The target is an Immunity protein 30 domain-containing protein from Leptotrichia, possibly a single domain of it.

Target sequence: MKNINDEKLLSFVENEILKHKEDYSEKEIKKLLEIFNEIMNVVPKKANSIGDMYINFIGSDHMAVYYFEYIWTMELLIKILENSSKNRARIIFCLSVLNDLYYFVLDDSDKFSKDEYWSEFRKVKKLLYPYSDKFYDGLLEKNVGNCC

Starting antibody Fv, with heavy (H:) and light (L:) chains each numbered sequentially: VH: EVQLQQSGPELVQPGASVKISCKTSGYEFILSYIHWVKQSHGKSLEWIGGINPGNGEASYKQSFKDKATLTVDKSSSTAYMELNSLTSEDSAVYYCATGLFKYWGQGTLVTVSA VL: DILLTQSPAILSVSPGERVSFSCRASQSIDNDLHWFQQRINGSPRLLIEYASKLQSGIPSRFSGSGSGTDFTLTINSVESEDIADYYCQQSYSYPYTFGSGTKLEIK

The predicted pose of the binder on its target:
Amino acid sequence: MKNINDEKLLSFVENEILKHKEDYSEKEIKKLLEIFNEIMNVVPKKANSIGDMYINFIGSDHMAVYYFEYIWTMELLIKILENSSKNRARIIFCLSVLNDLYYFVLDDSDKFSKDEYWSEFRKVKKLLYPYSDKFYDGLLEKNVGNCC
Amino acid sequence: EVQLQQSGPELVQPGASVKISCKTSGYEFILSYIHWVKQSHGKSLEWIGGINPGNGEASYKQSFKDKATLTVDKSSSTAYMELNSLTSEDSAVYYCATGLFKYWGQGTLVTVSA
Amino acid sequence: DILLTQSPAILSVSPGERVSFSCRASQSIDNDLHWFQQRINGSPRLLIEYASKLQSGIPSRFSGSGSGTDFTLTINSVESEDIADYYCQQSYSYPYTFGSGTKLEIK
Repeated sequence: MKNINDEKLLSFVENEILKHKEDYSEKEIKKLLEIFNEIMNVVPKKANSIGDMYINFIGSDHMAVYYFEYIWTMELLIKILENSSKNRARIIFCLSVLNDLYYFVLDDSDKFSKDEYWSEFRKVKKLLYPYSDKFYDGLLEKNVGNCC
Repeated sequence: EVQLQQSGPELVQPGASVKISCKTSGYEFILSYIHWVKQSHGKSLEWIGGINPGNGEASYKQSFKDKATLTVDKSSSTAYMELNSLTSEDSAVYYCATGLFKYWGQGTLVTVSA
Repeated sequence: DILLTQSPAILSVSPGERVSFSCRASQSIDNDLHWFQQRINGSPRLLIEYASKLQSGIPSRFSGSGSGTDFTLTINSVESEDIADYYCQQSYSYPYTFGSGTKLEIK
């Protein structure tokens, strides 16, 4: 495991987003940088609103194609999760959002052909499956109760 | 064209405090830590601490925990370092730098007169 | 704290010579070692990041190598503008630390 402090992790996140500056508008890139800065600095009181901001950005305004177009940001969330061992709020945030993506957000079969849907769906499920037994951590349930 | 512009030289008496500013431009302020470095005359560089402008949290080298206070003002894209209870050993040039020290300010000379 | 030991303290060379600056860490720091140049009355200037990555705008005569505990900055053919102090710095863990520096002089 790499020795990555929060400063290096933030720099890594920024650089990964900027690699896509030729693929997206400047407004989209700026919004992604803003969202991921909020994720890096998440506190329990803001976790739900930050989660909504991310989910609505990657798929709320678009057909399911946007969800699959943004798969690389889900990989980025996993990298953040893997490097957040000292930050409980960030761990719980990442697990909660990845749980929503695993079970609920990407089930939109009426927007794709059957073959196209299953191909993209399997990519997301394969990516998230190793973490699926951790999504409803008892710690998450405690923090959701405190937050709400 | 990232720039870090520090406040001017300070000549102060022992026991006083100074607050050095570091105004940034040419990048998104909240996306990079700001670090502060001391350089005494003819000596090497010493890390004082760093601050995350996104949440205002600072980390310090142990020897500076009671000496330095780091803050940021997001609205002006400016970082600050306050040094308290100054002695002649605090006379030095002080630098601010972006994360991983890619860009540096011009330095601020602090002279503590006996 | 991670101690960075630079040697020698002073390098005195003629123009066009090859020089090497040594930096040794008190523990493994992977490739989290960076090199800086500081000319008289100037701010430090990043030359090399992560042991070997040359910064944009830095002449190609500069190079860096090493990993773990032993690191080297090399100037292939020294020029008069290279008169400066050179520092290594680690970003492996807080507190970040700098080496004591090596002064480059031109004979």

All complexes described here are computer models, and the binding outcomes are predictions drawn from them rather than measurements.

Problem: H:L100, in CDR-H3, only grazes the target's E7, K8 and S11. What does the substitution H:L100K do?

Solution: Predicted affinity falls sharply, and the starting design remains the template. The mutant has no reliable pose, so its contacts cannot be read. Lysine might pair with E7, but it also brings a positive charge near K8, which may be the greater cost.

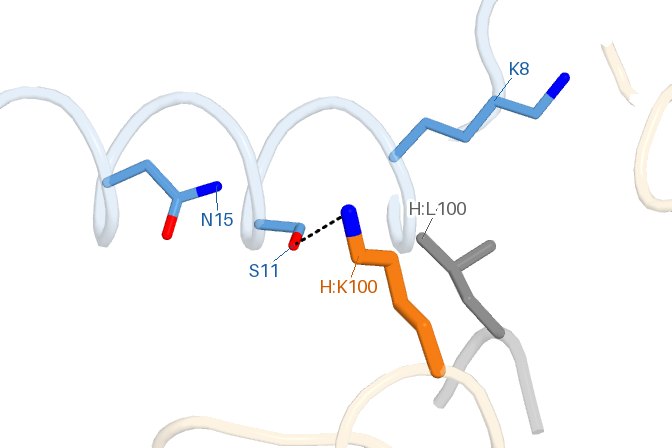
H:L100K near the target's K8, S11 and N15, with the old side chain gray, the new one orange and target residues blue. Throughout, dashed lines are the polar contacts of just the one model drawn; the description keeps to bonds found in a majority of the models.

Problem: L:S91, in CDR-L3, makes a backbone hydrogen bond with the target's K8. How does L:S91D fare?

Solution: The mutant is predicted to bind more tightly and becomes the template. Aspartate keeps the backbone bond, packs against K8 and forms a salt bridge with it. A short acidic side chain suits a neighboring lysine, and the added contacts plausibly explain the gain.

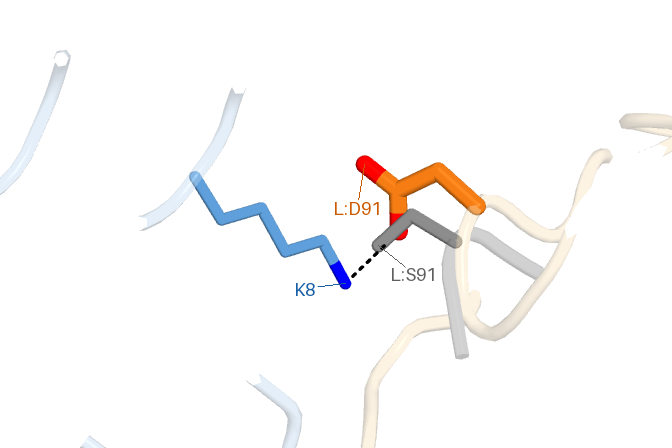
L:S91D beside the target's K8.

Problem: H:Y33, in CDR-H1, rests against the target's E7. What happens when H:Y33W enlarges the ring?

Solution: The result is a large predicted loss, and tyrosine stays. The model cannot place this mutant with confidence. Tryptophan is still aromatic, but its fused rings may be too bulky for the space next to E7.

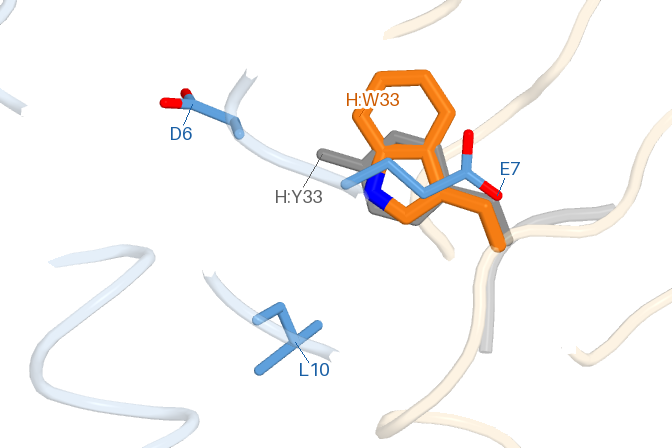
H:Y33W with the target's D6, E7 and L10.

Problem: H:Y33H puts a smaller, more polar ring where tyrosine lies against E7. How does it compare with the template?

Solution: It is predicted to bind far more weakly and is set aside. Histidine still touches E7, but the binder shifts: H:L100 gains packing against the target's K8 and S11, while H:I30 loses its backbone hydrogen bond to N37. Tyrosine's particular size and shape seem to help hold the binder in register.

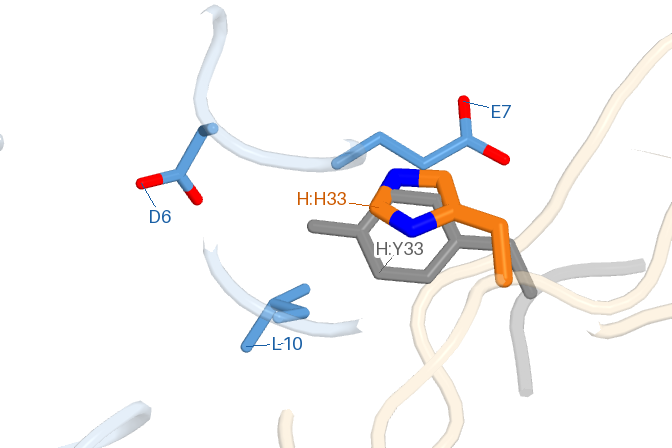
H:Y33H with the target's D6, E7 and L10.

Problem: In the current template, H:L100 leans on the target's E7. What follows when H:L100G removes its side chain?

Solution: The substitution is predicted to be harmless but brings no clear gain, so leucine is retained. Glycine scarcely reaches E7. Leucine's packing evidently contributes little, which suggests that the earlier lysine introduced something unfavorable rather than removing something essential.

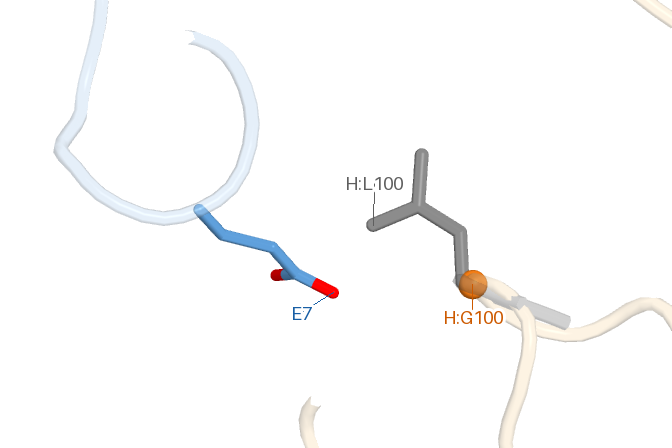
H:L100G next to the target's E7.

Problem: L:D91 engages the target's K8 through packing, a salt bridge and a backbone hydrogen bond. What is the effect of the longer, neutral side chain in L:D91Q?

Solution: Predicted affinity falls, and the template keeps aspartate. Glutamine preserves only the backbone bond. Elsewhere H:L100 picks up a backbone hydrogen bond to E7 and packing against K8, without making up the difference. The lost charge, the extra length or both could be responsible.

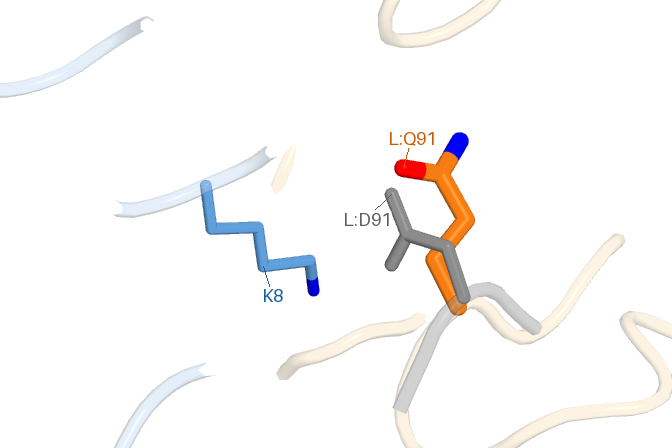
L:D91Q beside the target's K8.

Problem: H:N52, in CDR-H2, hydrogen-bonds to the target's N41. H:N52D keeps the shape and adds a negative charge. What is the outcome?

Solution: The substitution is predicted to be very harmful and is dropped. No dependable pose emerges. Asparagine can both donate and accept hydrogen bonds, whereas the aspartate side chain only accepts, so the pairing with N41 may need the amide. Burying a charge could add to the penalty.

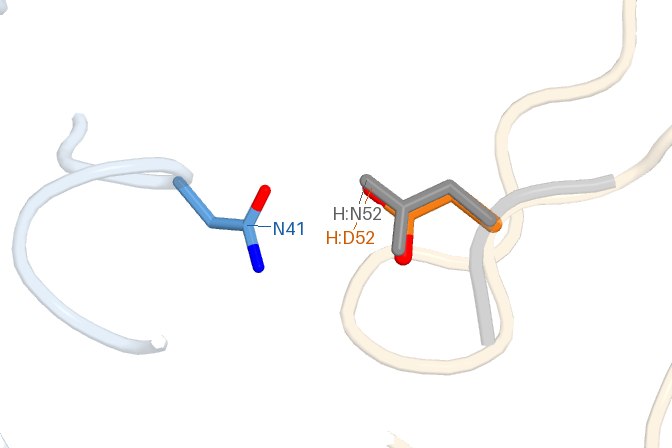
H:N52D, laid onto the template's pose, with the target's N41.

Problem: H:L31, in CDR-H1, packs against the target's E14. What does a larger, aromatic residue do here, in H:L31Y?

Solution: This is a large predicted gain, and the mutant becomes the template. Tyrosine packs against the target's L10, E14, L33 and N37, and hydrogen-bonds to the backbone of L33 and N37. Other binder residues gain packing too: H:E28 against L33, H:I30 against N37 and H:L100 against K8. The ring probably fills a partly hydrophobic space between helices that leucine could not span, with the polar bonds fixing it in place.

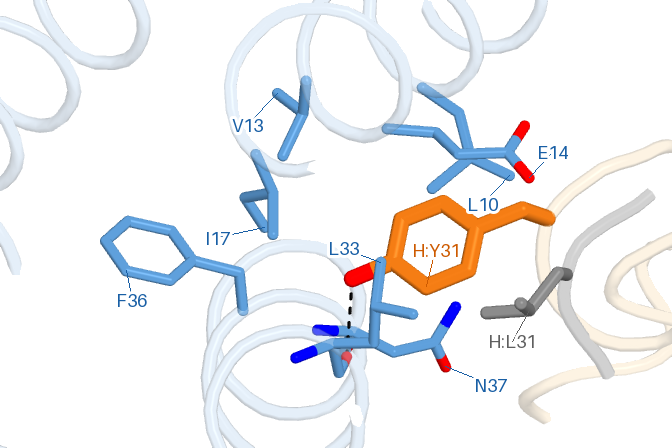
H:L31Y among the target's L10, V13, E14, I17, L33, F36 and N37.

Problem: L:Y50, in CDR-L2, just brushes the target's K8. How does L:Y50Q change matters?

Solution: Predicted affinity is essentially level, and the template stands. Glutamine makes no lasting contact with the target. The position appears to be peripheral, with little to lose when the ring goes.

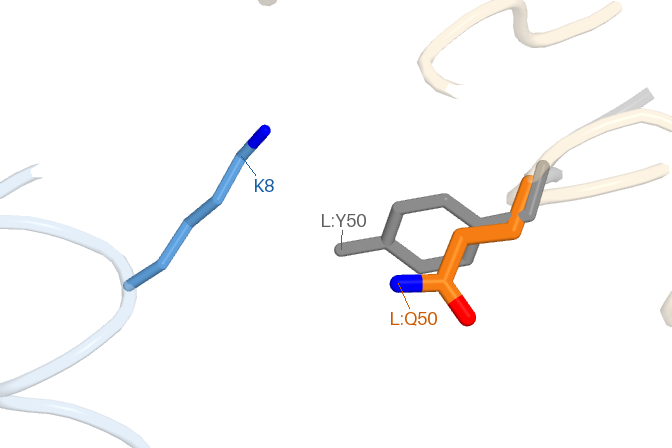
L:Y50Q near the target's K8.

Problem: H:N52L replaces the amide that hydrogen-bonds to the target's N41 with a hydrophobic side chain of similar size. How does this mutant do?

Solution: It is predicted to bind much more weakly, so asparagine stays. The model finds no convincing placement for it. Leucine's side chain cannot hydrogen-bond, and together with the aspartate result this suggests that the site needs a neutral polar group as well as the right size.

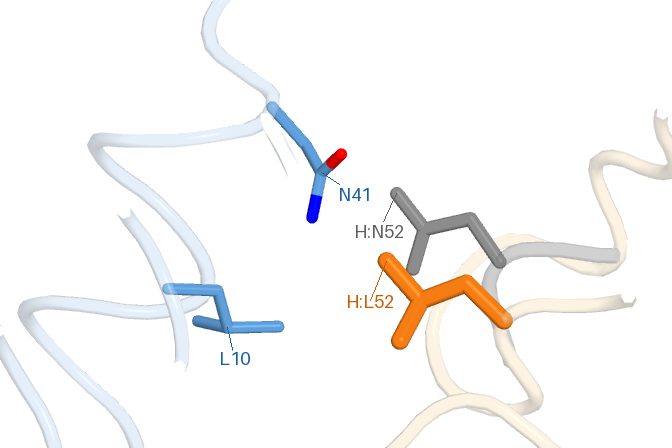
H:N52L with the target's L10 and N41.

Problem: H:Y33 now packs against both E7 and L10 of the target. What comes of H:Y33N, which trades the ring for a small amide?

Solution: Predicted affinity drops steeply, and the mutant is discarded. The binder moves to a different pose, in which asparagine has no stable target contact. It is probably too short to cover E7 and L10 as tyrosine does.

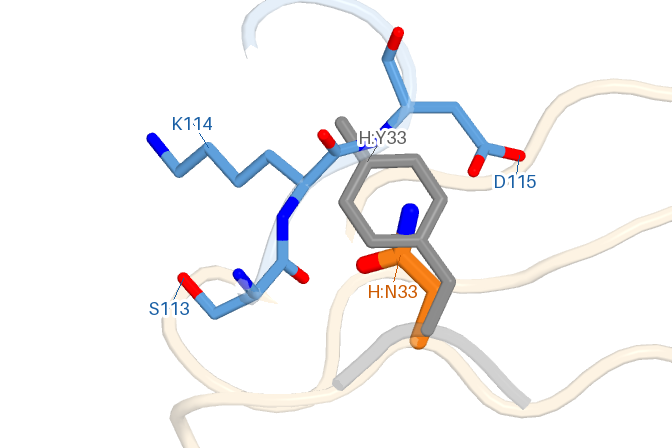
H:Y33N, with the old binder laid onto the new pose, and the target's S113, K114 and D115.

Problem: L:Y92, in CDR-L3, makes only glancing contact with the target's N3. What does the broader ring of L:Y92W do?

Solution: There is no clear predicted change, and tyrosine is kept. Tryptophan forms no persistent contact with the target. N3 lies in a loop near the start of the target chain and may offer little surface for a larger ring to settle on.

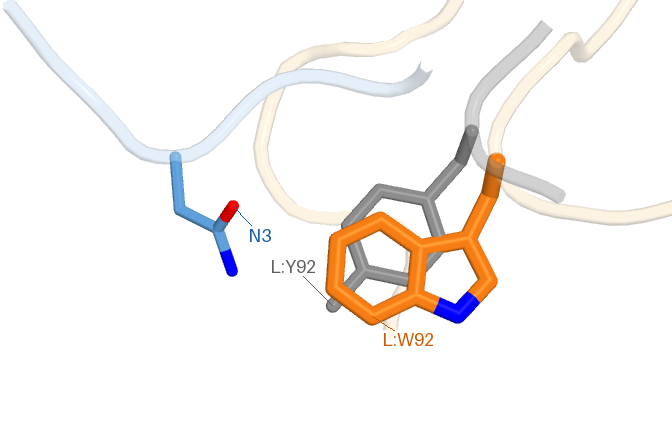
L:Y92W near the target's N3.

Problem: H:H35, in CDR-H1, packs against the target's E7 and hydrogen-bonds to it. How does another hydrogen-bond donor fare, in H:H35N?

Solution: A large predicted loss leaves histidine in the template. The mutant's pose is too uncertain to interpret. Asparagine is shorter and has no ring, so it may fail both to reach the E7 carboxylate and to pack around it.

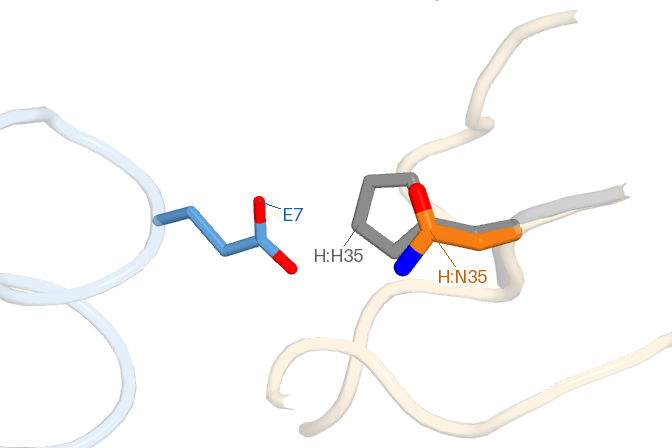
H:H35N, laid onto the template's pose, with the target's E7.

Problem: H:Y33D puts a short acid in place of the ring that covers the target's E7 and L10. What is the result?

Solution: The mutant is far inferior by the score and is not carried forward. It yields no trustworthy pose. Aspartate would give up the ring's packing and bring a negative charge near the target's D6 and E7. Since larger, smaller and charged replacements all fare badly, tyrosine's fit seems quite specific.

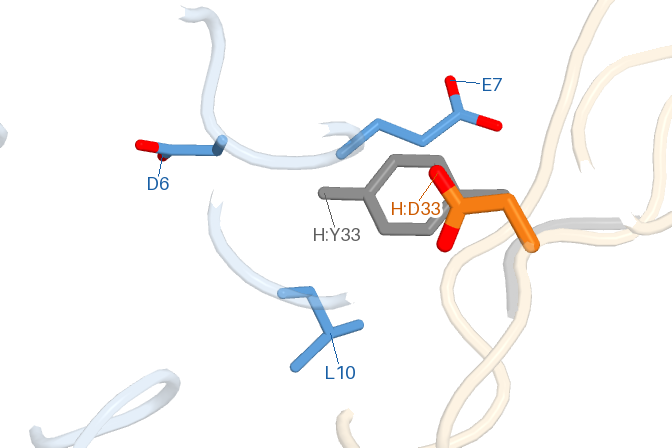
H:Y33D, laid onto the template's pose, with the target's D6, E7 and L10.

Problem: L:D32, in CDR-L1, forms a salt bridge with the target's K8. What happens when L:D32A removes the charge?

Solution: The substitution is predicted to be about neutral, and the template is unchanged. Alanine holds no regular contact with the target, so the bridge appears dispensable. L:D91 may satisfy K8 well enough alone, and a salt bridge exposed to water often adds little.

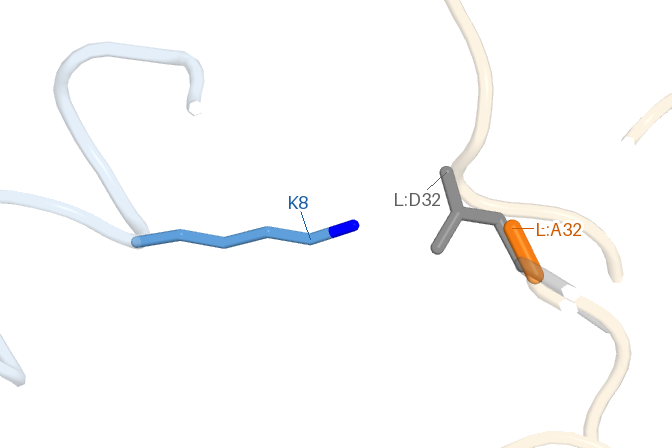
L:D32A near the target's K8.

Problem: L:D91 also forms a salt bridge with K8. How does the short, branched, neutral side chain of L:D91T compare?

Solution: The mutant is predicted to bind about as tightly as the template, which keeps aspartate. Threonine makes a backbone hydrogen bond with K8 but no salt bridge, so a charge is apparently not required here. Serine and glutamine make that bond too yet trail aspartate, a difference the contacts do not explain. Threonine's shape may fit better, but it is also tested with H:Y31 present, unlike the other two.

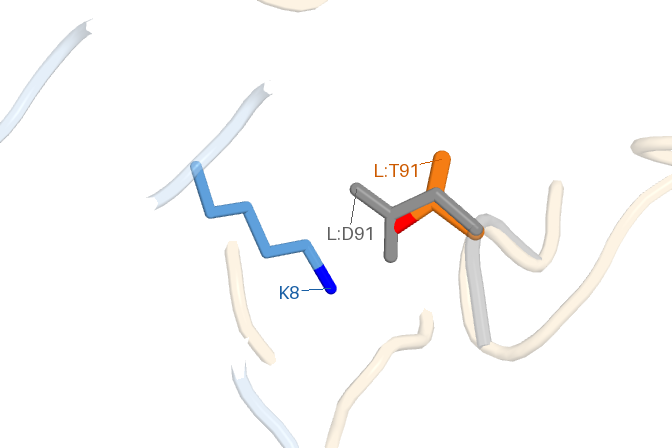
L:D91T beside the target's K8.

The best design overall carries L:S91D and H:L31Y. It has a confidently modeled interface and is predicted to bind far more tightly than the starting antibody.

Final sequence: VH: EVQLQQSGPELVQPGASVKISCKTSGYEFIYSYIHWVKQSHGKSLEWIGGINPGNGEASYKQSFKDKATLTVDKSSSTAYMELNSLTSEDSAVYYCATGLFKYWGQGTLVTVSA VL: DILLTQSPAILSVSPGERVSFSCRASQSIDNDLHWFQQRINGSPRLLIEYASKLQSGIPSRFSGSGSGTDFTLTINSVESEDIADYYCQQDYSYPYTFGSGTKLEIK

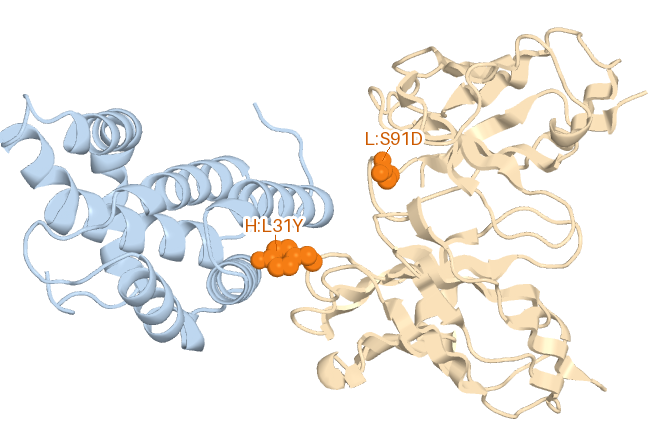
The whole final complex, with the target pale blue, the binder pale orange and the side chains that differ from the start as orange spheres.

Against this target, the predictions favor a binder that grips the helical surface mainly through CDR-H1 and CDR-H2. Tyrosine at H:31 gives the largest predicted gain, packing among L10, E14, L33 and N37 and bonding to the target's backbone, with H:E28 and H:I30 making contacts alongside. Around the target's E7, the models want tyrosine at H:33 for packing and histidine at H:35 for both packing and a hydrogen bond. L:Y96 also bonds to E7 and N5, though it is untested. At the target's N41 they favor a neutral amide at H:52, accompanied by the untested H:N55.

The light chain's contacts near K8 are more forgiving. A short side chain at L:91, aspartate or threonine, does best in the predictions, and either salt bridge to K8 can be given up singly. The substitutions tried at L:50 and L:92 make little difference, as does glycine at H:100.

The predictions argue against lysine at H:100, glutamine at L:91, an acid or a leucine at H:52, asparagine at H:35, and every replacement tried for H:Y33. They reward added bulk where it fills the space between the target's helices, provided the close-fitting contacts at E7 and N41 stay intact.